# Reading a nanobody interface, one trial at a time

Our target is a bacterial four helix bundle protein.

Here is its sequence: MGEQIKSAKDLRVYKRAYDLSMEIFTISKTWPAEEKFSLTDQIRRSSRSVCANLREAWAKRRYEAHFVSKLTDADGETAETDTWLDYALDCGYIVADEHARLTEENRAVGSMLGSMLNNPQPFVIKKQ

And here is our starting nanobody, numbered sequentially along the chain: EVQLVESGGGLVQAGGSLRLSCVASGIFNKLIFMAWYRQPPGNERDWVATIEGEDATYADSVKGRFTVSRDNAKNTLYLQMNSLEPEDTATYYCWDAIQFIWGQGTLVTVSS

This is the structural model for those sequences.
């Protein structure tokens, strides 16, 4: 019938969130071993959860309230990741330029999520 | 780099018609998942219509009066607006839901 979106993976917000989580994985490989089950674990969890919640939201877009609920979860994970990036800077695990670049990307993802939350109608599947 | 440029806005009498265009530029833009929004003067941006593939949906306030369509050969999204009312006065924006890109907007003024 024509070309359609196949999944949330096609969205720019998903692609950017995924790439950011992979970058955080890569840079955090060099962080101190004592952070393995603390800051490193937390930032990897939160940054990865953005995409997981986006996929769940997409699966639930038949119901606006469920779609929005999972998007707010994704938005919360971006805020959490922003906090962990501040700690990574202040603990000396990343430098100022790296922090600025990563937070800019994270906030771009958050901005796109906010846009979806403010105007969810295009994404919700209408019945009749 | 993808850009969206709206045109076709202007002044029209109540009951009249206008067709807005949104031309996409840049490499490989397909206009698969697009929406029209409008921002009345002094108000927030409101959803008007969405087209995903060949499926179109509309806000209740414009259903039956507005029609969204796409011409892939021209990389253009259209909004046909019929039976215009003064309440339709707004800046109209197209939005790419895949790329999260807004156009610059085109002003529609409907006089009574």
């Amino acid at each position: 019938m024509g070309e359609q979106i196949k999944s949330a993976k096609d969205l720019r917000v998903y692609k950017r969130a995924y790439d950011l989580s992979m970058e955080i994985f890569t840079i955090s490989k060099t962080w101190p071993a004592e952070e393995k089950f603390s800051l490193t674990d937390q930032i990897r969890r939160s940054s990865r959860s953005v995409c997981a919640n986006l996929r769940e939201a997409w699966a639930k877009r038949r119901y606006e309230a469920h779609f929005v609920s999972k998007l707010t979860d994704a938005d919360g994970e971006t805020a959490e990741t922003d906090t962990w990036l501040d700690y990574a800077l202040d603990c000396g695990y990343i430098v100022a330029d790296e922090h600025a670049r990563l937070t800019e990307e994270n906030r771009a993802v958050g901005s796109m999520l906010g846009s979806m939350l403010n105007n969810p109608q295009p994404f919700v599947i209408k019945k009749q | 780099e993808v850009q969206l440029v709206e045109s076709g806005g202007g002044l029209v009498q109540a009951g009249g018609s206008l067709r807005l265009s949104c031309v996409a530029s840049g490499i490989f833009n397909k206009l698969i998942f697009m929406a029209w929004y409008r921002q009345p003067p002094g108000n927030e941006r409101d959803w008007v219509a969405t087209i995903e593939g060949e499926d179109a949906t509309y806000a209740d306030s414009v259903k039956g009066r507005f029609t969204v369509s796409r011409d892939n050969a021209k990389n253009t999204l259209y909004l046909q607006m019929n039976s215009l009312e003064p309440e339709d006065t707004a800046t109209y924006y197209c939005w790419d839901a895949i790329q999260f890109i807004w156009g610059q907007g085109t002003l529609v003024t409907v006089s009574s």

Every structure and binding outcome we discuss is a prediction from a modeled interface, and none is measured.

## Trial 1

We begin with three binder edits: Ile32 to Gly, Phe33 to Tyr and Glu52 to Asp. Ile32 rests against target Glu3 and Gln4, Phe33 meets target Ile5, Pro122 and Phe123, and Glu52 forms a salt bridge with target Arg61.

Following these edits, the binder is predicted to bind far more weakly, so the start remains our running best. No reliable pose emerges. A hydroxyl among nonpolar neighbors could be costly, but so could the lost or shortened side chains.

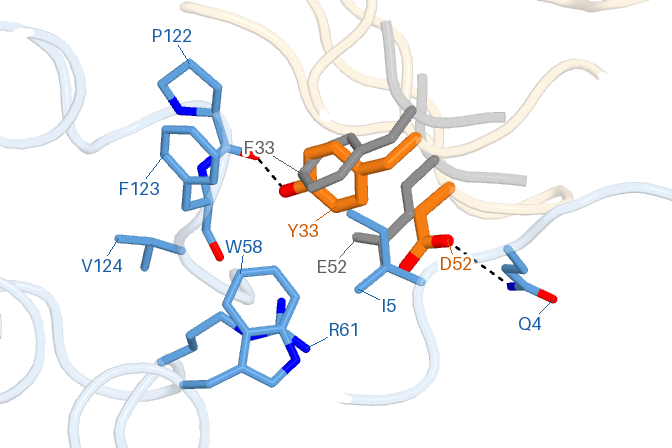
Phe33 to Tyr and Glu52 to Asp near target Ile5, Arg61, Pro122 and Phe123, with old side chains gray, new ones orange and target residues blue. These views use one predicted model apiece and draw its polar contacts as dashes; the text counts only contacts that most of the models share.

## Trial 2

Now take Ile32 to Leu and Gly53 to Asp. Both old residues sit by target Glu3 and Gln4, which the glycine only grazes.

Predicted affinity increases, and this becomes the running best. Leu32 adds contact with target Ile5, while Asp53 lies against target Gln4 and Ile5 and hydrogen bonds to the latter's backbone. Together they probably hold the target's N-terminal loop more snugly.

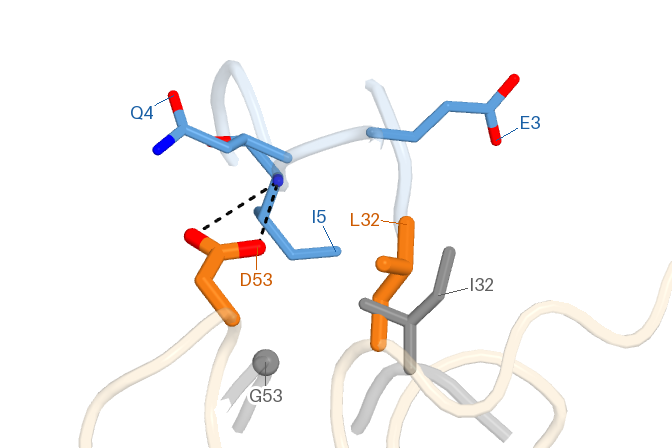
Ile32 to Leu and Gly53 to Asp beside target Glu3, Gln4 and Ile5.

## Trial 3

Next come Ala56 to Leu and Ile98 to Thr. Ala56 has no lasting target contact. Ile98, in CDR3, touches target Ile5 and Leu11 and makes a backbone-to-backbone hydrogen bond with target Arg12.

With these in place, predicted binding is much weaker than for the running best, and we keep neither. Without a dependable pose, we cannot tell whether the cost lies at position 98 or in extra bulk at 56.

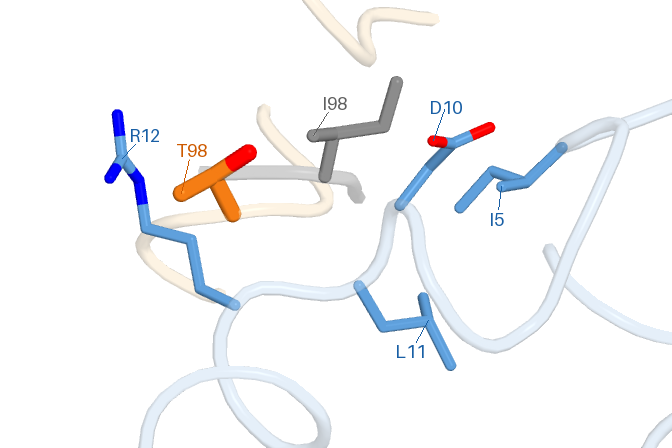
Ile98 to Thr near target Ile5, Leu11 and Arg12.

## Trial 4

Consider Glu52 to Leu, Ile98 to Asp and Gln99 to Glu. Glu52 pairs with target Arg61, Ile98 touches target Ile5 and Leu11, and both Ile98 and Gln99 hydrogen bond to target Arg12.

After these edits, the binder is expected to bind more strongly, and we carry all three forward. Leu52 gives up the salt bridge and settles against target Ile5. Asp98 hydrogen bonds to the backbone of target Arg12, and Glu99 forms a salt bridge with that arginine. Neighboring contacts shift too, with binder Phe33 trading target Trp58 for Leu11. Acids beside an arginine and leucine beside an isoleucine are both plausible gains, though we cannot divide the credit.

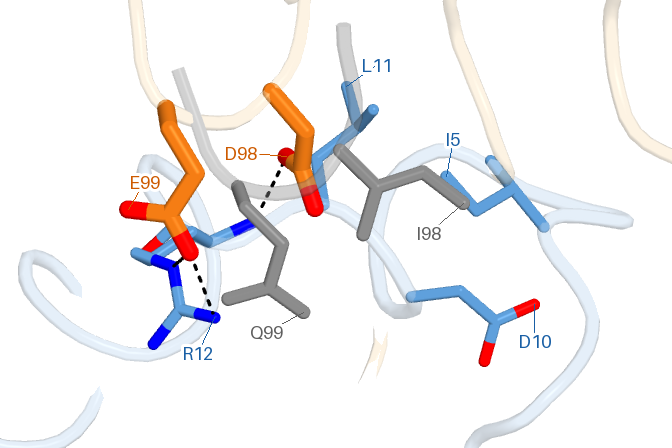
Ile98 to Asp and Gln99 to Glu near target Leu11 and Arg12.

## Trial 5

Staying in CDR3, we have Trp95 to Tyr, Ala97 to Thr and Asp98 to Glu. Trp95 covers target Asn119, Pro122 and Phe123, Ala97 brushes that phenylalanine, and Asp98 bonds to the backbone of target Arg12.

Against the running best, computed affinity drops sharply, so we discard these edits. Thr97 reaches target Pro122 and Phe123, but Tyr95 only skims target Asn119. Binder residues 98 and 53 both lose their hydrogen bonds. Threonine probably cannot make up for those bonds and the broad tryptophan ring.

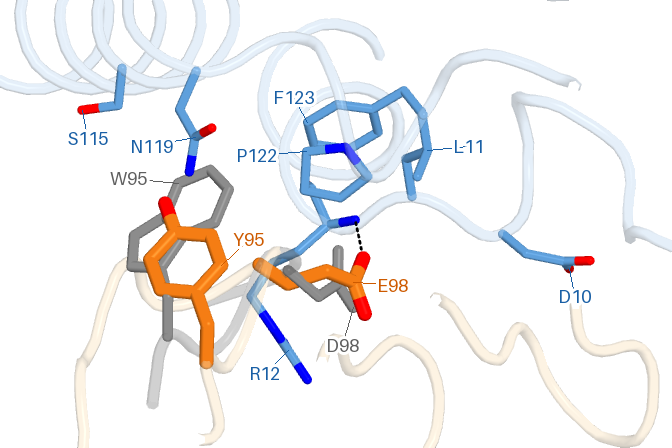
Asp98 to Glu and Trp95 to Tyr with target Arg12, Asn119, Pro122 and Phe123.

## Trial 6

Here are Phe28 to Asn, Asn29 to Ser and Asp98 to Thr. Phe28 makes glancing contact with target Arg12, Asn29 has no steady partner, and Asp98 bonds to that arginine's backbone.

With this set, predicted binding is about the same as for the running best, which we retain. Neither new CDR1 residue engages the target, and Thr98 bonds to target Arg12 backbone to backbone. So a charge at 98 seems dispensable here, and threonine alone may not explain trial 3.

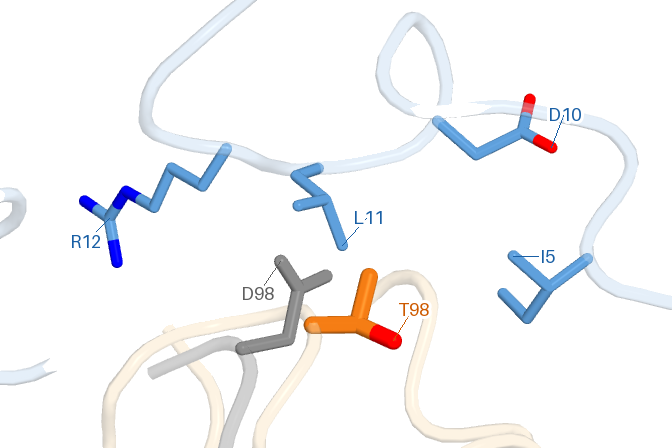
Asp98 to Thr beside target Leu11 and Arg12.

## Trial 7

What about Ala35 to Val, Leu52 to Ile and Glu99 to Gln? Ala35 touches target Pro122, Leu52 touches target Ile5, and Glu99 pairs with target Arg12.

Following these edits, the binder is predicted to bind far more weakly, and we leave them behind. Each new residue keeps its partner, but the salt bridge disappears and binder Thr50 loses target Pro122. The missing charge may matter, and the branched side chains may disturb the fit.

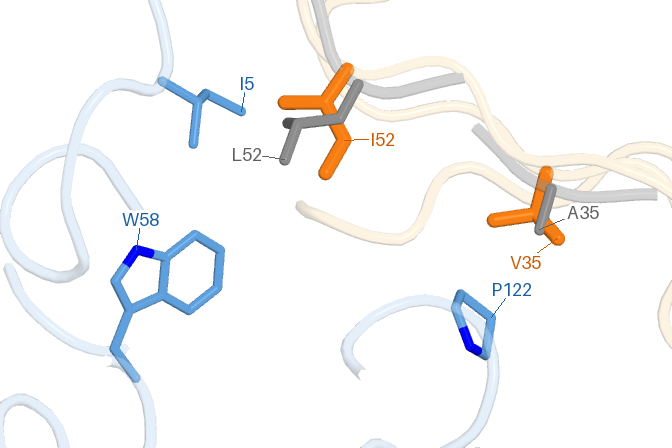
Leu52 to Ile and Ala35 to Val near target Ile5, Trp58 and Pro122.

## Trial 8

Now Phe33 to Gly and Ala97 to Leu. Phe33 spans target Ile5, Leu11, Pro122 and Phe123, while Ala97 only just reaches the last of these.

Modeled affinity falls steeply, and the running best stands. Leu97 meets target Pro122 and Phe123, but Gly33 has no lasting contact and binder Leu32 loses target Glu3. Notice that the ring joined two ends of the target's chain. Leucine nearby apparently cannot take over that job.

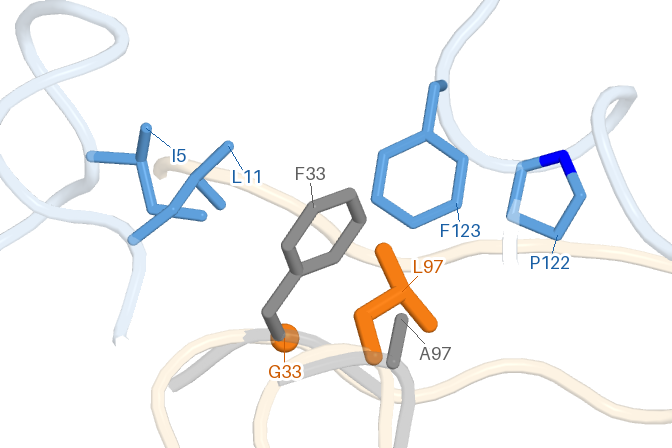
Phe33 to Gly and Ala97 to Leu among target Ile5, Leu11, Pro122 and Phe123.

## Trial 9

We turn to Phe33 to Pro and Tyr58 to Gly. Phe33 occupies that same nonpolar patch, and Tyr58 lightly touches target Lys126.

With both in place, predicted binding is far weaker than for the running best, so neither stays. The model cannot place the binder convincingly. Proline removes the aromatic ring and constrains the backbone, though glycine at 58 might also loosen CDR2.

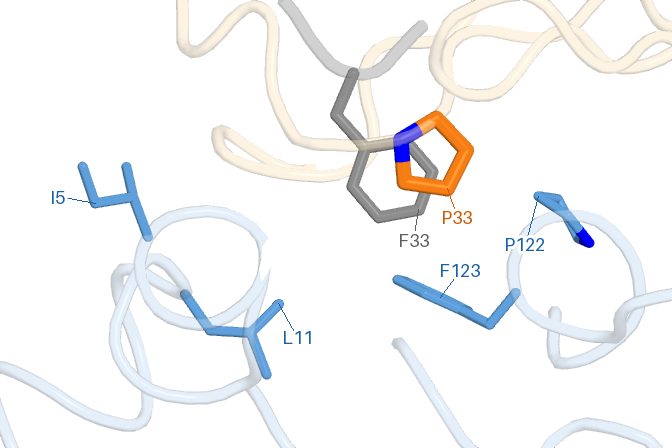
Phe33 to Pro near target Ile5, Leu11, Pro122 and Phe123.

## Trial 10

Next, Asp53 to Gly and Phe100 to Asn. Asp53 touches target Gln4 and bonds to the backbone of target Ile5. Phe100 lies on a target helix, against Met112, Ser115 and Met116.

After this pair, the binder is expected to bind much more weakly, and we drop both. There is no trustworthy pose. Since the starting design docks with Gly53, suspicion leans toward the small, polar asparagine, an unlikely partner for methionines.

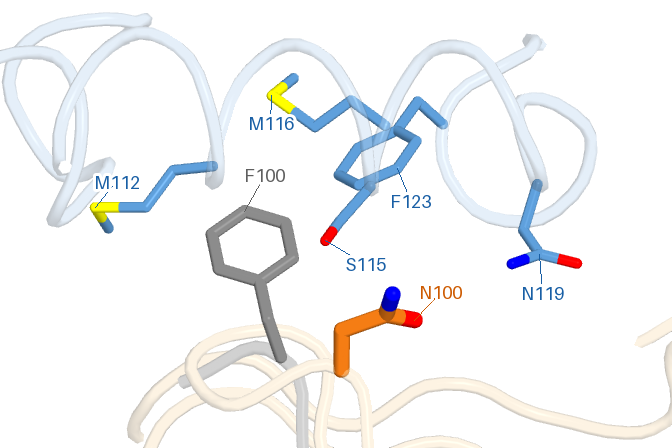
Phe100 to Asn facing target Met112, Ser115 and Met116.

## Trial 11

Take Leu52 to Ile, Thr57 to Ile and Asp98 to Leu. Leu52 meets target Ile5, Thr57 has no regular contact, and Asp98 bonds to target Arg12.

Relative to the running best, predicted affinity decreases greatly, and we move on without them. Leu98 touches target Ile5, Asp10 and Leu11 and holds target Arg12 through its backbone. Yet Ile52 only brushes target Ile5 and Pro122, Ile57 grazes target Val124, and binder Phe33 loses target Leu11. Ile52 also appears in trial 7, hinting that side-chain shape matters there.

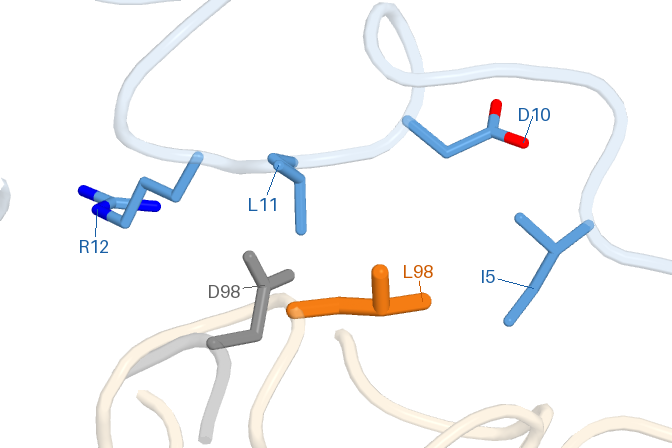
Asp98 to Leu near target Ile5, Asp10, Leu11 and Arg12.

## Trial 12

In CDR1, we have Phe28 to Met, Asn29 to Tyr and Leu32 to Ile. Phe28 skims target Arg12, Asn29 has no steady contact, and Leu32 touches target Glu3.

With these edits, computed binding roughly matches the running best, which stays unchanged. Met28 and Tyr29 find no partner, while Ile32 contacts target Glu3 and Ile5. Binder Asp53 loses its hydrogen bond, so that bond seems dispensable or is offset by new contacts.

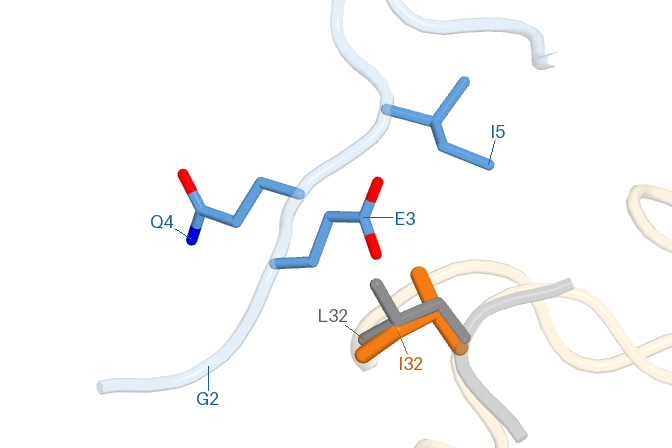
Leu32 to Ile beside target Glu3, Gln4 and Ile5.

## Trial 13

Now Phe28 to His and Asp53 to Trp. Phe28 is at the fringe of target Arg12, and Asp53 engages target Gln4 and the Ile5 backbone.

Following these edits, the binder is predicted to bind more weakly, so we keep neither. His28 has no lasting contact, and Trp53 leans on target Gln4 and Lys6 without the hydrogen bond. Position 28 has tolerated other edits, so the bulky ring in this polar spot is the likelier cause.

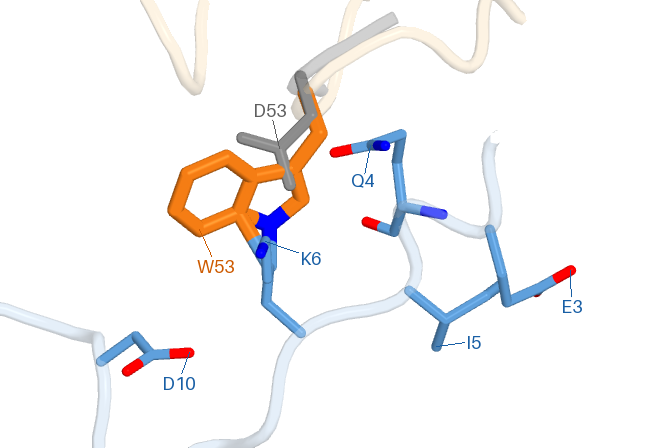
Asp53 to Trp near target Gln4, Ile5 and Lys6.

## Trial 14

Consider Asp53 to Tyr and Phe100 to Trp. Asp53 holds the target's N-terminal loop, and Phe100 covers target Met112, Ser115 and Met116.

Expected affinity falls far below that of the running best, and both edits are set aside. No credible pose is found. Even tryptophan at 53 allows docking, which suggests that the larger ring at 100 fits poorly, though Tyr53 may contribute.

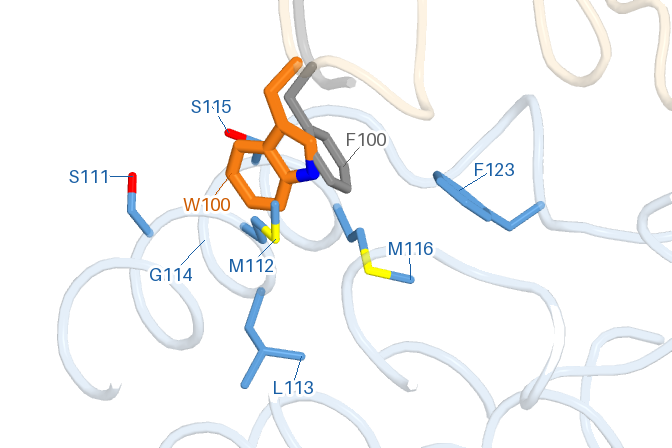
Phe100 to Trp, laid onto the earlier design's pose, beside target Met112, Ser115 and Met116.

## Trial 15

Here we have Ala35 to Asp, Leu52 to His and Asp98 to Asn. The old residues contact target Pro122, Ile5 and Arg12, respectively.

With this trio, predicted binding is much weaker than for the running best, and none is kept. The pose is uncertain, so contacts cannot explain the result. Burying a charge against proline could be expensive, whereas losing the charge at 98 is tolerated in trial 6.

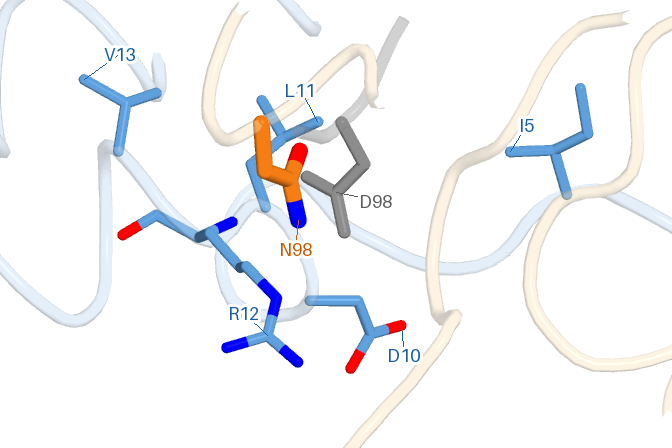
Asp98 to Asn near target Asp10, Leu11 and Arg12.

## Trial 16

Next are Phe33 to Tyr, Leu52 to Ser and Ala97 to Gln. Phe33 and Leu52 share target Ile5, and Phe33 also meets target Leu11, Pro122 and Phe123, the last of which Ala97 brushes.

After these edits, the binder is modeled to bind far more weakly, and the running best holds. We get no reliable pose. Each edit brings a polar group toward a nonpolar surface, which may be the shared problem.

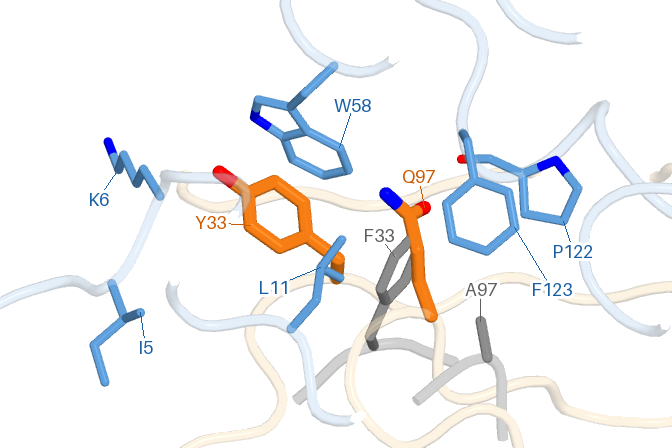
Phe33 to Tyr and Ala97 to Gln near target Ile5, Leu11, Pro122 and Phe123.

## Trial 17

Now take Phe33 to Leu, Leu52 to Tyr and Ala97 to Gly. Again, Phe33 spans the nonpolar patch, Leu52 touches target Ile5, and Ala97 grazes target Phe123.

Predicted affinity decreases sharply against the running best, so these are not adopted. The model settles on no convincing arrangement. Leucine is hydrophobic but may not fill the space of a flat ring, and the other edits could add to the mismatch.

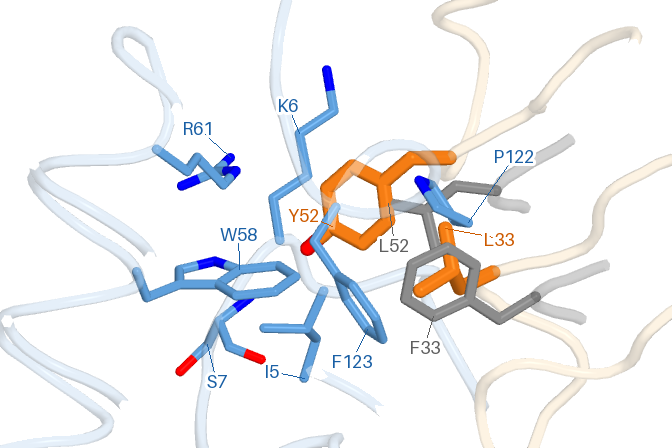
Phe33 to Leu and Leu52 to Tyr near target Ile5, Trp58, Pro122 and Phe123.

## What this target wants

Our overall best comes from trial 4 and carries Ile32 to Leu, Glu52 to Leu, Gly53 to Asp, Ile98 to Asp and Gln99 to Glu. It has a confidently modeled interface and is predicted to bind far more strongly than the start.

Here is its sequence: EVQLVESGGGLVQAGGSLRLSCVASGIFNKLLFMAWYRQPPGNERDWVATILDEDATYADSVKGRFTVSRDNAKNTLYLQMNSLEPEDTATYYCWDADEFIWGQGTLVTVSS

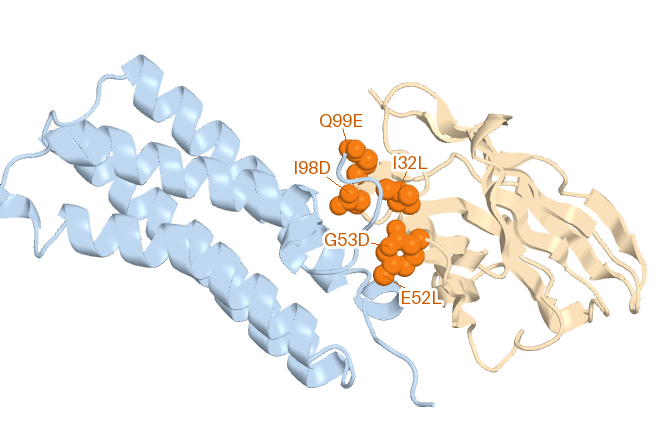
The final complex, with the target pale blue, the binder pale orange and side chains that differ from the start as orange spheres.

So what do the predictions favor? Since edits always come in groups, treat these preferences as inferences. The core is aromatic: binder Phe33 across target Ile5, Leu11, Pro122 and Phe123, Trp95 over target Asn119, Pro122 and Phe123, and Phe100 against target Met112 and Met116. Binder Tyr37, Trp47, Thr50 and a small Ala35 also surround target Pro122.

Along the target's N-terminal stretch, the predictions favor leucine at binder position 52 and aspartate at 53, with leucine or isoleucine at 32. For target Arg12, they favor glutamate at binder position 99 and a hydrogen bond from aspartate or threonine at 98. Binder positions 28 and 29 appear permissive.

They argue against isoleucine at 52, large rings at 53, and polar groups facing the nonpolar patch. Above all, avoid replacing binder Phe33, Trp95 or Phe100, since every design that does so is predicted to bind far more weakly.